Reading a nanobody interface against a DUF1877 family protein

The target is a DUF1877 family protein from the Terrabacteria group, and the sequence used may be just one domain of it. The site combines a short strand and its adjoining glycine-rich loop with helices that present tryptophans and acidic side chains.

Target sequence: MATLMDLVAGETRDIVLAVSVDDVAGLSDPGRFVAHLPLGAGLDPTWLDLFSEACRIVTGSMEPPDFLDARRELDGGADLGERTIERVDRVWVEAVARVSDREVDRVAGRWIDLLDDEFGELPREEKPWIRELAGDLVTFARSARSAPDVLFAWSI

Starting nanobody: QVQLQESGGGLVQAGGSLRLSCAASGRTDSLVYMGWFRQAPGKEREFVAAVSGSSGSTYYADSVKGRFTISRDNAKNTVFLQMNSLKPEDTAVYYCAGRTSYGFVSSAETYDYWGKGTQVTVSS

Computed backbone of the complex, before any changes:
């Protein structure tokens, strides 16, 4: 069973509505949302905890916290249907945004090492997209600085 | 919606070359990856190659590495598969595929859009 995961930066209500009606293609519309990172099937939130750890190791900072600790429930509950929607703490977003261009490749390499340790060695041919995703996570966080909110939508 | 249309299949002798094209239309800016899978009679669909929409990074199955080259033309939303040194074992229906999310590029079940396929037949 593949986990669906999305990071979206924009207006809280607009994101919640789009996720609630399963408008996945609309999440990528730059006229509606500041940024979107479709994390897709085959990943789970633990990947982002390990990414957070890779950032701390490479930068020598205490931030970002683990992604698990950076997620907060929305006021009024926004768990509609099969998807859970959570707010991403600004501390996490800002810390990832501060990863420098010189550091991104080292973060990606460390992230891959942590993933190999946690889940067993990943196939060699799959590692380049993980490096690419590391860069896109940093780019997403930088774009998200200007957004009113950052939400994480996911399902089992 | 994205629609994918393959072309360029045909009959070729072993050792020959063939170039497949896949034209994408619709909301093509939602595609994170485009790629090629193939299916021989009686076998499961297998990964051939993929290219990232953003970085241009390429991915190949071990069985085709060094012989096949995937590339894309951003202006035309078209992906190509240059197939050199073709072997009878390369005979299959070749499918263009596209996906809207990150994930394991060799897993067919993660691709959201599929073309109808184009036959490639390599004779001895």
């Amino acid at each position: 069973m593949a986990t669906l995961m999305d990071l979206v930066a924009g207006e809280t209500r607009d994101i919640v509505l789009a996720v609630s009606v399963d408008d996945v293609a609309g999440l990528s519309d730059p006229g509606r949302f500041v940024a979107h990172l479709p994390l897709g099937a085959g990943l789970d939130p633990t990947w982002l905890d390990l990414f957070s750890e890779a950032c701390r190791i490479v930068t020598g900072s205490m931030e970002p916290p683990d992604f698990l600790d950076a997620r907060r429930e929305l006021d009024g509950g926004a768990d509609l249907g099969e998807r859970t929607i959570e707010r991403v703490d600004r501390v996490w977003v800002e810390a990832v945004a501060r990863v420098s261009d010189r550091e991104v490749d080292r973060v990606a390499g460390r992230w891959i090492d942590l993933l190999d340790d946690e889940f067993g060695e990943l196939p060699r041919e799959e590692k380049p997209w993980i490096r690419e995703l590391a860069g896109d996570l940093v780019t997403f966080a930088r774009s998200a600085r200007s957004a009113p909110d950052v939400l994480f939508a996911w399902s089992i | 919606q994205v629609q994918l249309q393959e072309s360029g299949g045909g009959l070729v002798q072993a050792g020959g070359s063939l170039r497949l094209s896949c034209a994408a239309s619709g909301r093509t800016d939602s595609l994170v990856y485009m790629g090629w899978f193939r299916q021989a009679p009686g076998k499961e669909r297998e990964f051939v190659a993929a290219v990232s929409g953003s970085s241009g990074s390429t991915y190949y199955a071990d069985s085709v590495k060094g012989r096949f080259t995937i590339s894309r033309d951003n202006a035309k939303n078209t992906v190509f598969l240059q197939m050199n040194s073709l072997k009878p074992e390369d005979t299959a229906v070749y499918y263009c595929a596209g996906r809207t999310s990150y994930g394991f590029v060799s897993s067919a079940e993660t691709y959201d859009y599929w073309g109808k396929g184009t036959q490639v037949t390599v004779s001895s």

Structures and binding changes alike are computed here, not measured in the lab. Numbering runs sequentially along each chain, without an antibody scheme. At the start, the nanobody's CDR3 lies across target Pro38 and Trp129, while CDR1 and CDR2 hydrogen-bond to target Glu132. Each variant is made from, and compared with, the best design so far, called the incumbent. All substitutions are in the binder.

The first variant is Ser101Val, at a CDR3 serine that rests against target Pro38. It scores below the starting design and is dropped. No reliable bound arrangement emerges, so it is only a guess that a branched, nonpolar side chain fits poorly here.

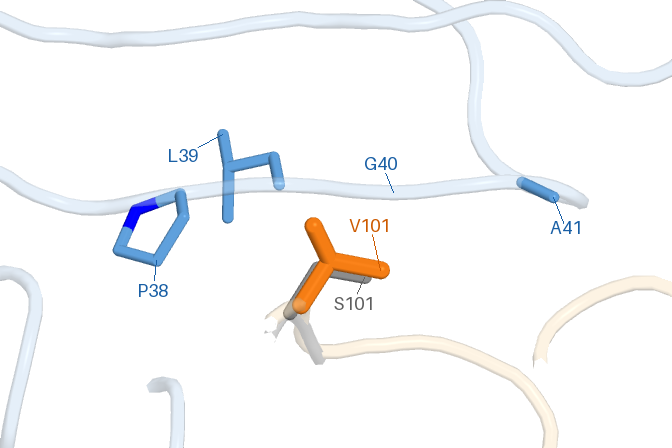
Ser101Val beside target Pro38 through Ala41, with the old side chain gray, the new one orange and target residues blue. The close-ups each come from a single predicted structure, whose polar contacts are dashed; a bond that most other predictions lack is treated as absent in the text.

Ser30Thr changes a CDR1 serine with no consistent target contact. This variant ranks higher and becomes the incumbent. Thr30 sits against target Ala25, and binder Thr110 picks up contact with target Ala41. The added methyl group plausibly supplies some packing at the edge of the site.

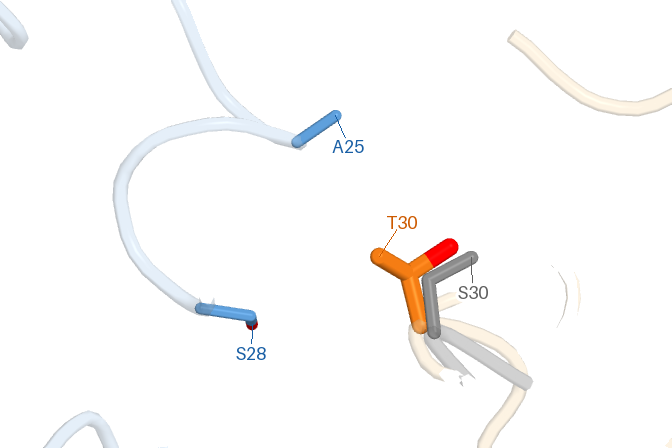
Ser30Thr with target Ala25 and Ser28.

Also in CDR1, Val32Lys replaces a valine that only grazes target Pro38. The result is a better predicted binder, and it is carried forward. Lys32 packs against the proline, probably because its longer hydrocarbon stem can reach the ring. Other contacts shift too: binder Tyr59 meets target Glu125 and binder Tyr102 takes over from Ser101 in packing against Pro38, while binder Arg27 and Thr30 let go of target Ala25.

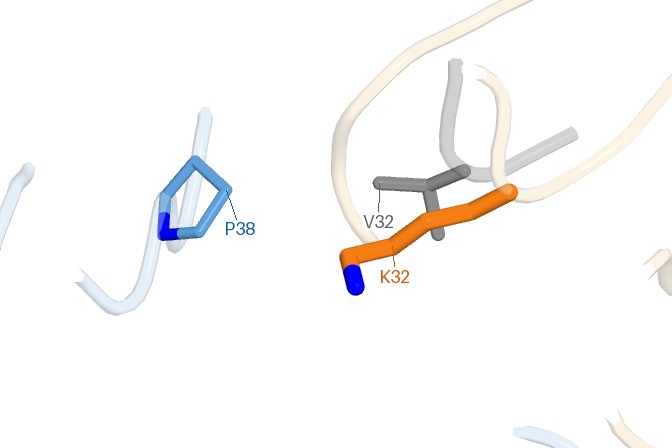
Val32Lys with target Pro38.

Ser101Asn alters the CDR3 serine, which now just brushes target Pro38, Leu39 and Gly40. It ranks lower than the incumbent, so serine stays. Although Asn101 makes contact with Gly40, both larger residues tried here do worse, which suggests that room is limited.

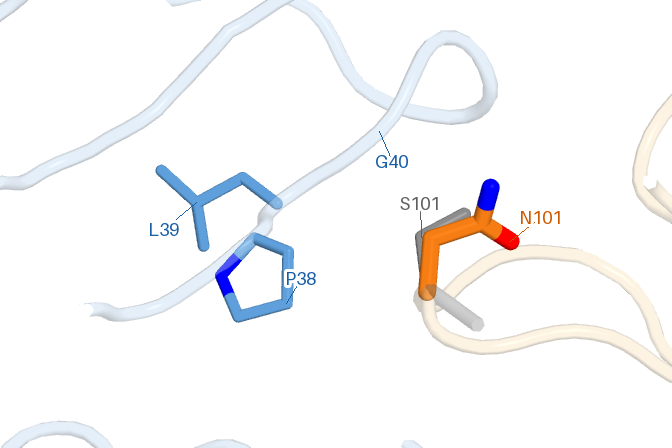
Ser101Asn with target Pro38, Leu39 and Gly40.

The next variant combines Lys32Tyr, Gly53Ser and Thr110Ser. Beforehand, Lys32 lies against target Pro38, Gly53 in CDR2 has no stable contact, and Thr110 in CDR3 skims target Gly42. The combination scores above the incumbent, and all three substitutions are kept. Tyr32 covers Pro38, Ser53 finds no lasting partner, and Ser110 grazes target Ala41. Binder Ser57 gains a hydrogen bond to target Glu132, Ser101 returns to Pro38, and binder Tyr102 trades packing against target Pro38 and Leu39 for a backbone hydrogen bond with Pro38. Aromatic rings often pair well with proline, but no single substitution can be credited.

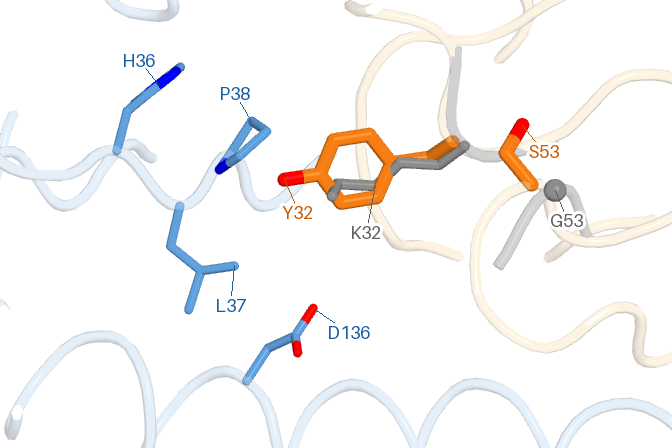
Lys32Tyr and Gly53Ser with target His36, Leu37, Pro38 and Asp136.

Arg99Met removes a charge from a CDR3 position that has no regular contact with the target. It ranks higher and takes over as incumbent. Met99 does not engage the target either, but binder Arg27 regains its hydrogen bond to the backbone of target Ala25, and binder Ser101 and Phe104 settle against target Leu39 and Leu43, respectively. The benefit may be indirect, through the way CDR3 is seated.

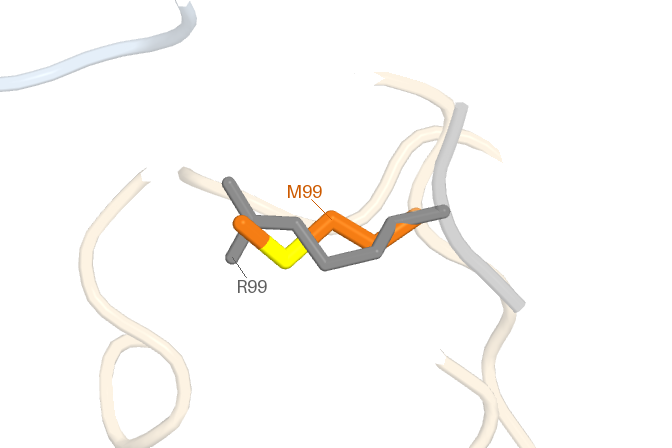
Arg99Met, with no target residue near enough to draw.

Further along CDR3, Ala108Thr enlarges another residue without a steady target partner. The ranking is about the same, and alanine is retained. Threonine also stays off the target, which likely explains the indifference.

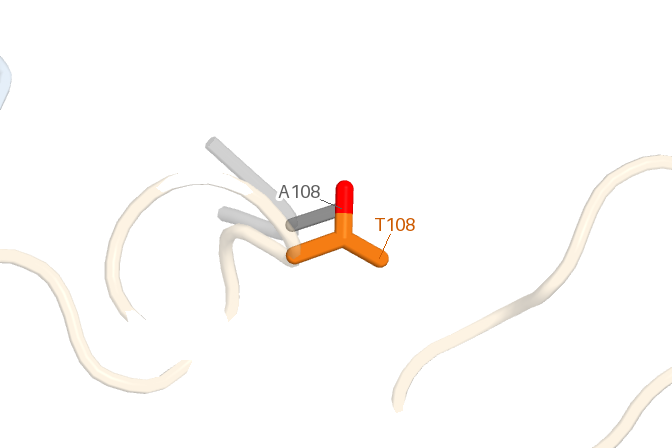
Ala108Thr, with no target residue in drawing range.

Met34Val shortens a CDR1 side chain that makes no consistent target contact. It scores about level with the incumbent and is not adopted. Val34 adds no contact, and the nanobody appears to tolerate the smaller residue.

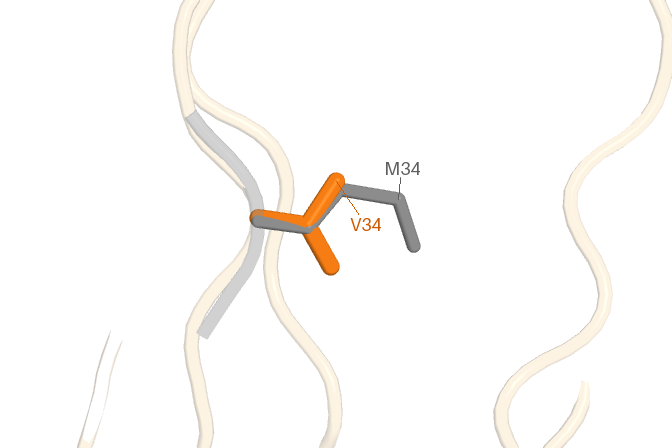
Met34Val, with no target residue close enough to show.

Tyr102Met replaces a CDR3 tyrosine that nestles among target Leu37, Trp129, Glu132, Leu133 and Asp136. The tyrosine also hydrogen-bonds to Asp136, and its backbone pairs with that of target Pro38 and Gly40. The variant is a far poorer predicted binder and is discarded. It cannot be placed on the target with confidence. Methionine has neither the flat ring nor the hydroxyl, and probably cannot satisfy a pocket that is both hydrophobic and acidic.

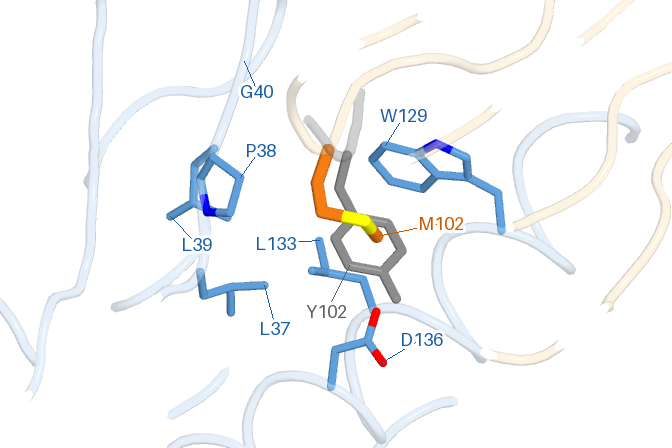
Tyr102Met among target Leu37, Pro38, Gly40, Trp129, Leu133 and Asp136.

In CDR2, Ser57Lys changes a serine that hydrogen-bonds to target Glu132. Predicted binding is essentially unchanged, so the incumbent stands. Lys57 leans on target Pro128 instead of forming a salt bridge with the glutamate, perhaps exchanging one modest interaction for another.

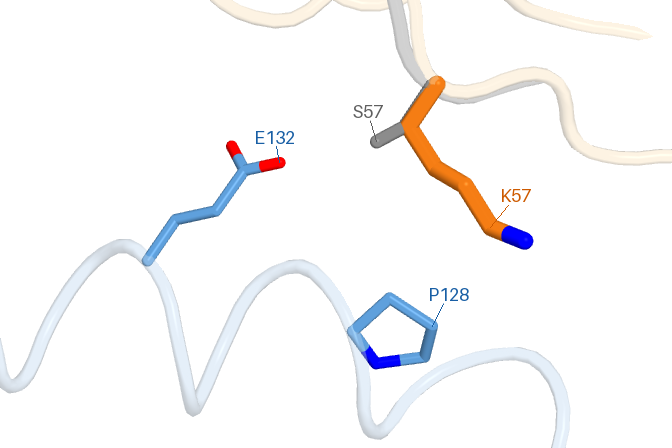
Ser57Lys with target Pro128 and Glu132.

Tyr33Phe, Ser57Gly and Gly103His arrive together, one in each CDR. Tyr33 by now only brushes target Trp129 and Glu132, Ser57 hydrogen-bonds to Glu132, and the Gly103 backbone hydrogen-bonds to Trp129. This variant scores below the incumbent and is set aside. Phe33 packs against Trp129, and Gly57 loses the Glu132 bond while binder Ser54 gains one. His103 presses against target Gly40, Ala41 and Leu43 and bonds to the Ala41 backbone, while binder Phe104 loses target Gly42 and Leu43. Histidine may be displacing its neighbor, though the three effects cannot be separated.

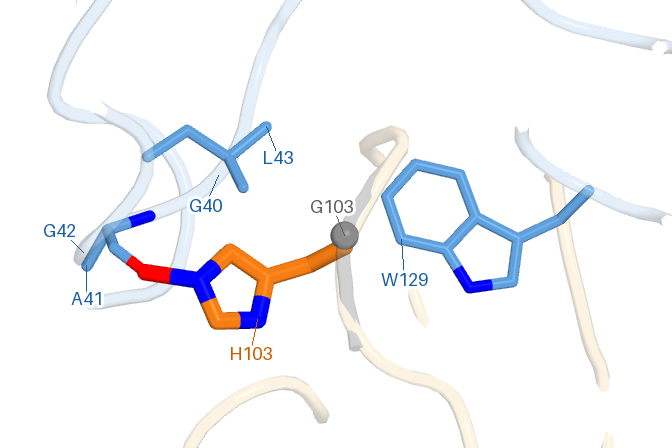
Gly103His with target Gly40 through Leu43 and Trp129.

Thr100Ile makes a CDR3 residue at the fringe of target Pro38 more hydrophobic. It ranks roughly even with the incumbent, which keeps its threonine. Ile100 only skims target Val24 and Pro38, apparently burying too little surface to matter.

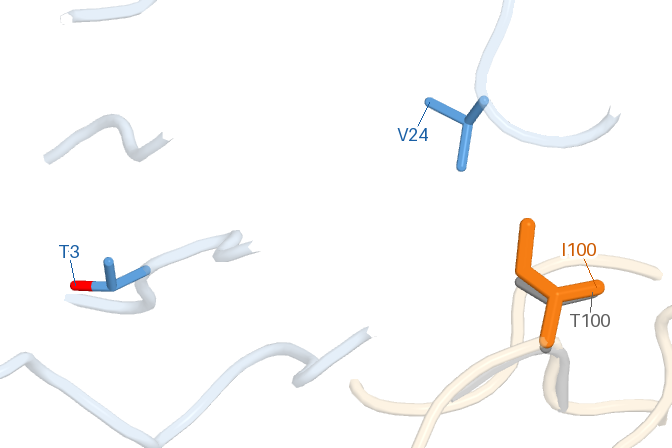
Thr100Ile with target Thr3 and Val24.

Tyr32Ile exchanges the CDR1 ring lying on target Pro38 for a branched aliphatic group. It scores far below the incumbent, and tyrosine stays. Ile32 hardly reaches the proline, much like the original valine, and binder Tyr102 and Phe104 lose packing with target Glu132 and Leu43, respectively. Taken with the lysine result, this suggests that reach matters more here than hydrophobicity alone.

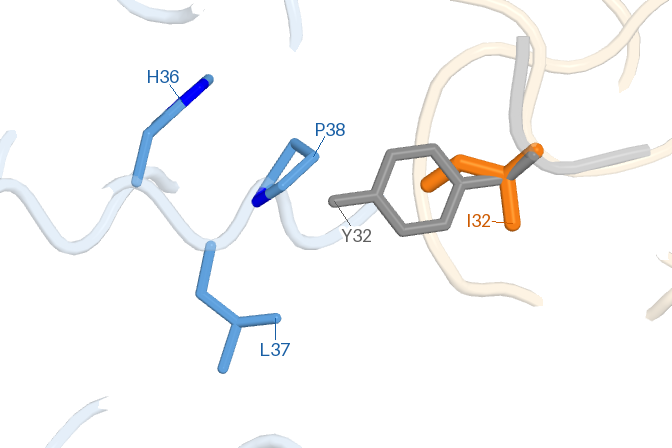
Tyr32Ile with target His36, Leu37 and Pro38.

Gly103Val adds a side chain to the CDR3 glycine whose backbone bonds to target Trp129. The variant ranks far lower and is rejected. There is no dependable model of its complex, but valine may crowd the target loop or disfavor a backbone shape that glycine allows.

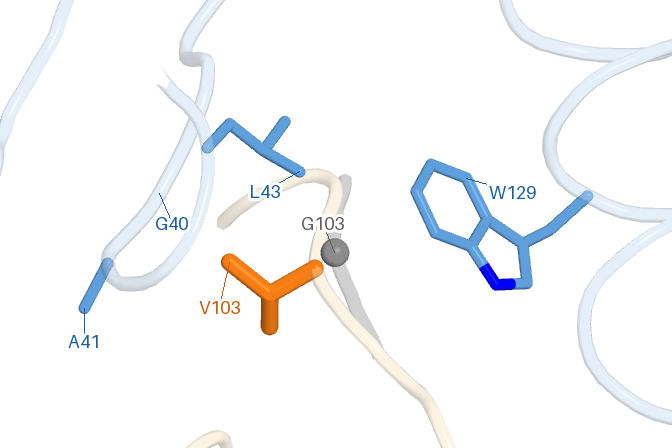
Gly103Val with target Gly40, Ala41, Leu43 and Trp129.

Gly103Arg puts a long, flexible side chain on that same Trp129-bonded residue. It is a much poorer predicted binder, so glycine remains. Arg103 lies against target Gly40 and Ala41. Binder Tyr59 switches its hydrogen bond from the Trp129 backbone to target Glu132, and binder Arg27 and Ser101 lose target Ala25 and Leu39, respectively. Making room for a side chain here seems to disturb contacts elsewhere.

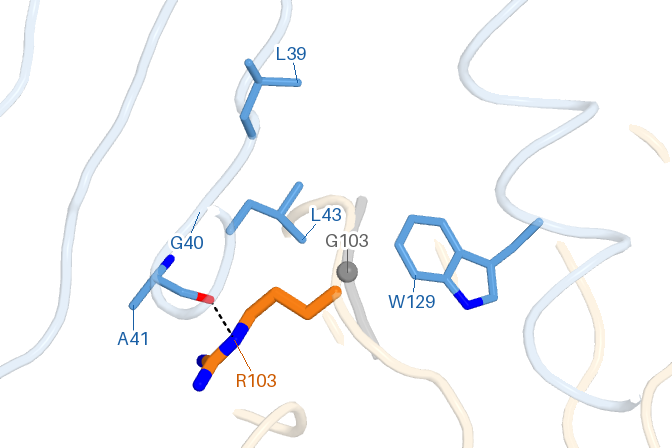
Gly103Arg with target Leu39, Gly40, Ala41, Leu43 and Trp129.

Another variant joins Met34Val, Thr100Asn and Ala108Thr. Of the old residues, only Thr100 touches the target, lightly, at Pro38. The set scores about the same as the incumbent and is not kept. Asn100 grazes Pro38 just as lightly and the other two stay clear, consistent with these positions contributing little directly.

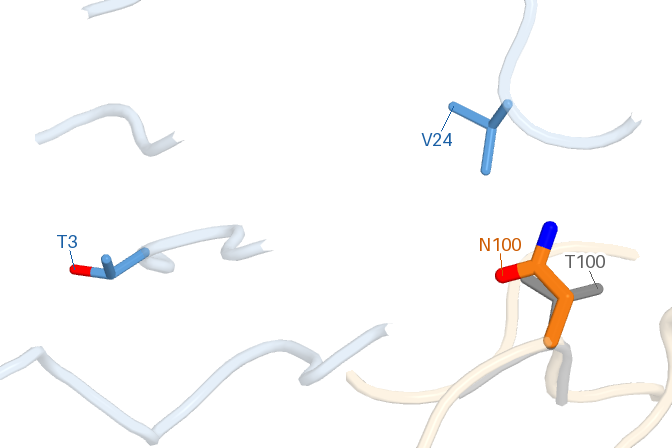
Thr100Asn with target Thr3 and Val24.

The best design overall is the incumbent established by Arg99Met. Relative to the start it carries Ser30Thr, Val32Tyr, Gly53Ser, Arg99Met and Thr110Ser, and it ranks far higher, with a confidently predicted interface.

Final nanobody: QVQLQESGGGLVQAGGSLRLSCAASGRTDTLYYMGWFRQAPGKEREFVAAVSSSSGSTYYADSVKGRFTISRDNAKNTVFLQMNSLKPEDTAVYYCAGMTSYGFVSSAESYDYWGKGTQVTVSS

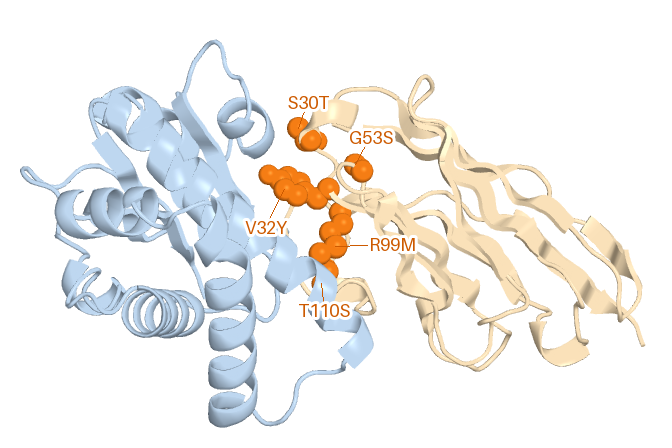
The final complex, with the target pale blue, the binder pale orange and side chains that differ from the start as orange spheres.

Against this target, the predictions favor an interface carried by binder residues 101 to 106. They prefer a small serine at 101, tyrosine at 102 to fill the pocket and bond to target Asp136, and glycine at 103 beside the target loop. Binder Phe104 packs against target Leu43, Trp47 and Trp129, and binder Val105 and Ser106 hydrogen-bond to target Glu126, though no variant tests these three positions.

Around that core, the predictions favor a side chain at binder position 32 that reaches target Pro38, with tyrosine in the best design, along with threonine at 30 and methionine over arginine at 99. In CDR2, Ser55 and Ser57 offer hydroxyls to target Glu132, although lysine is tolerated at 57, and Tyr59 rests on target Pro128. The substitutions tried at 34, 100 and 108 make little difference. For predicted binding, the things to avoid are extra bulk at 101 or 103, loss of the tyrosine at 102, and a short, branched side chain at 32.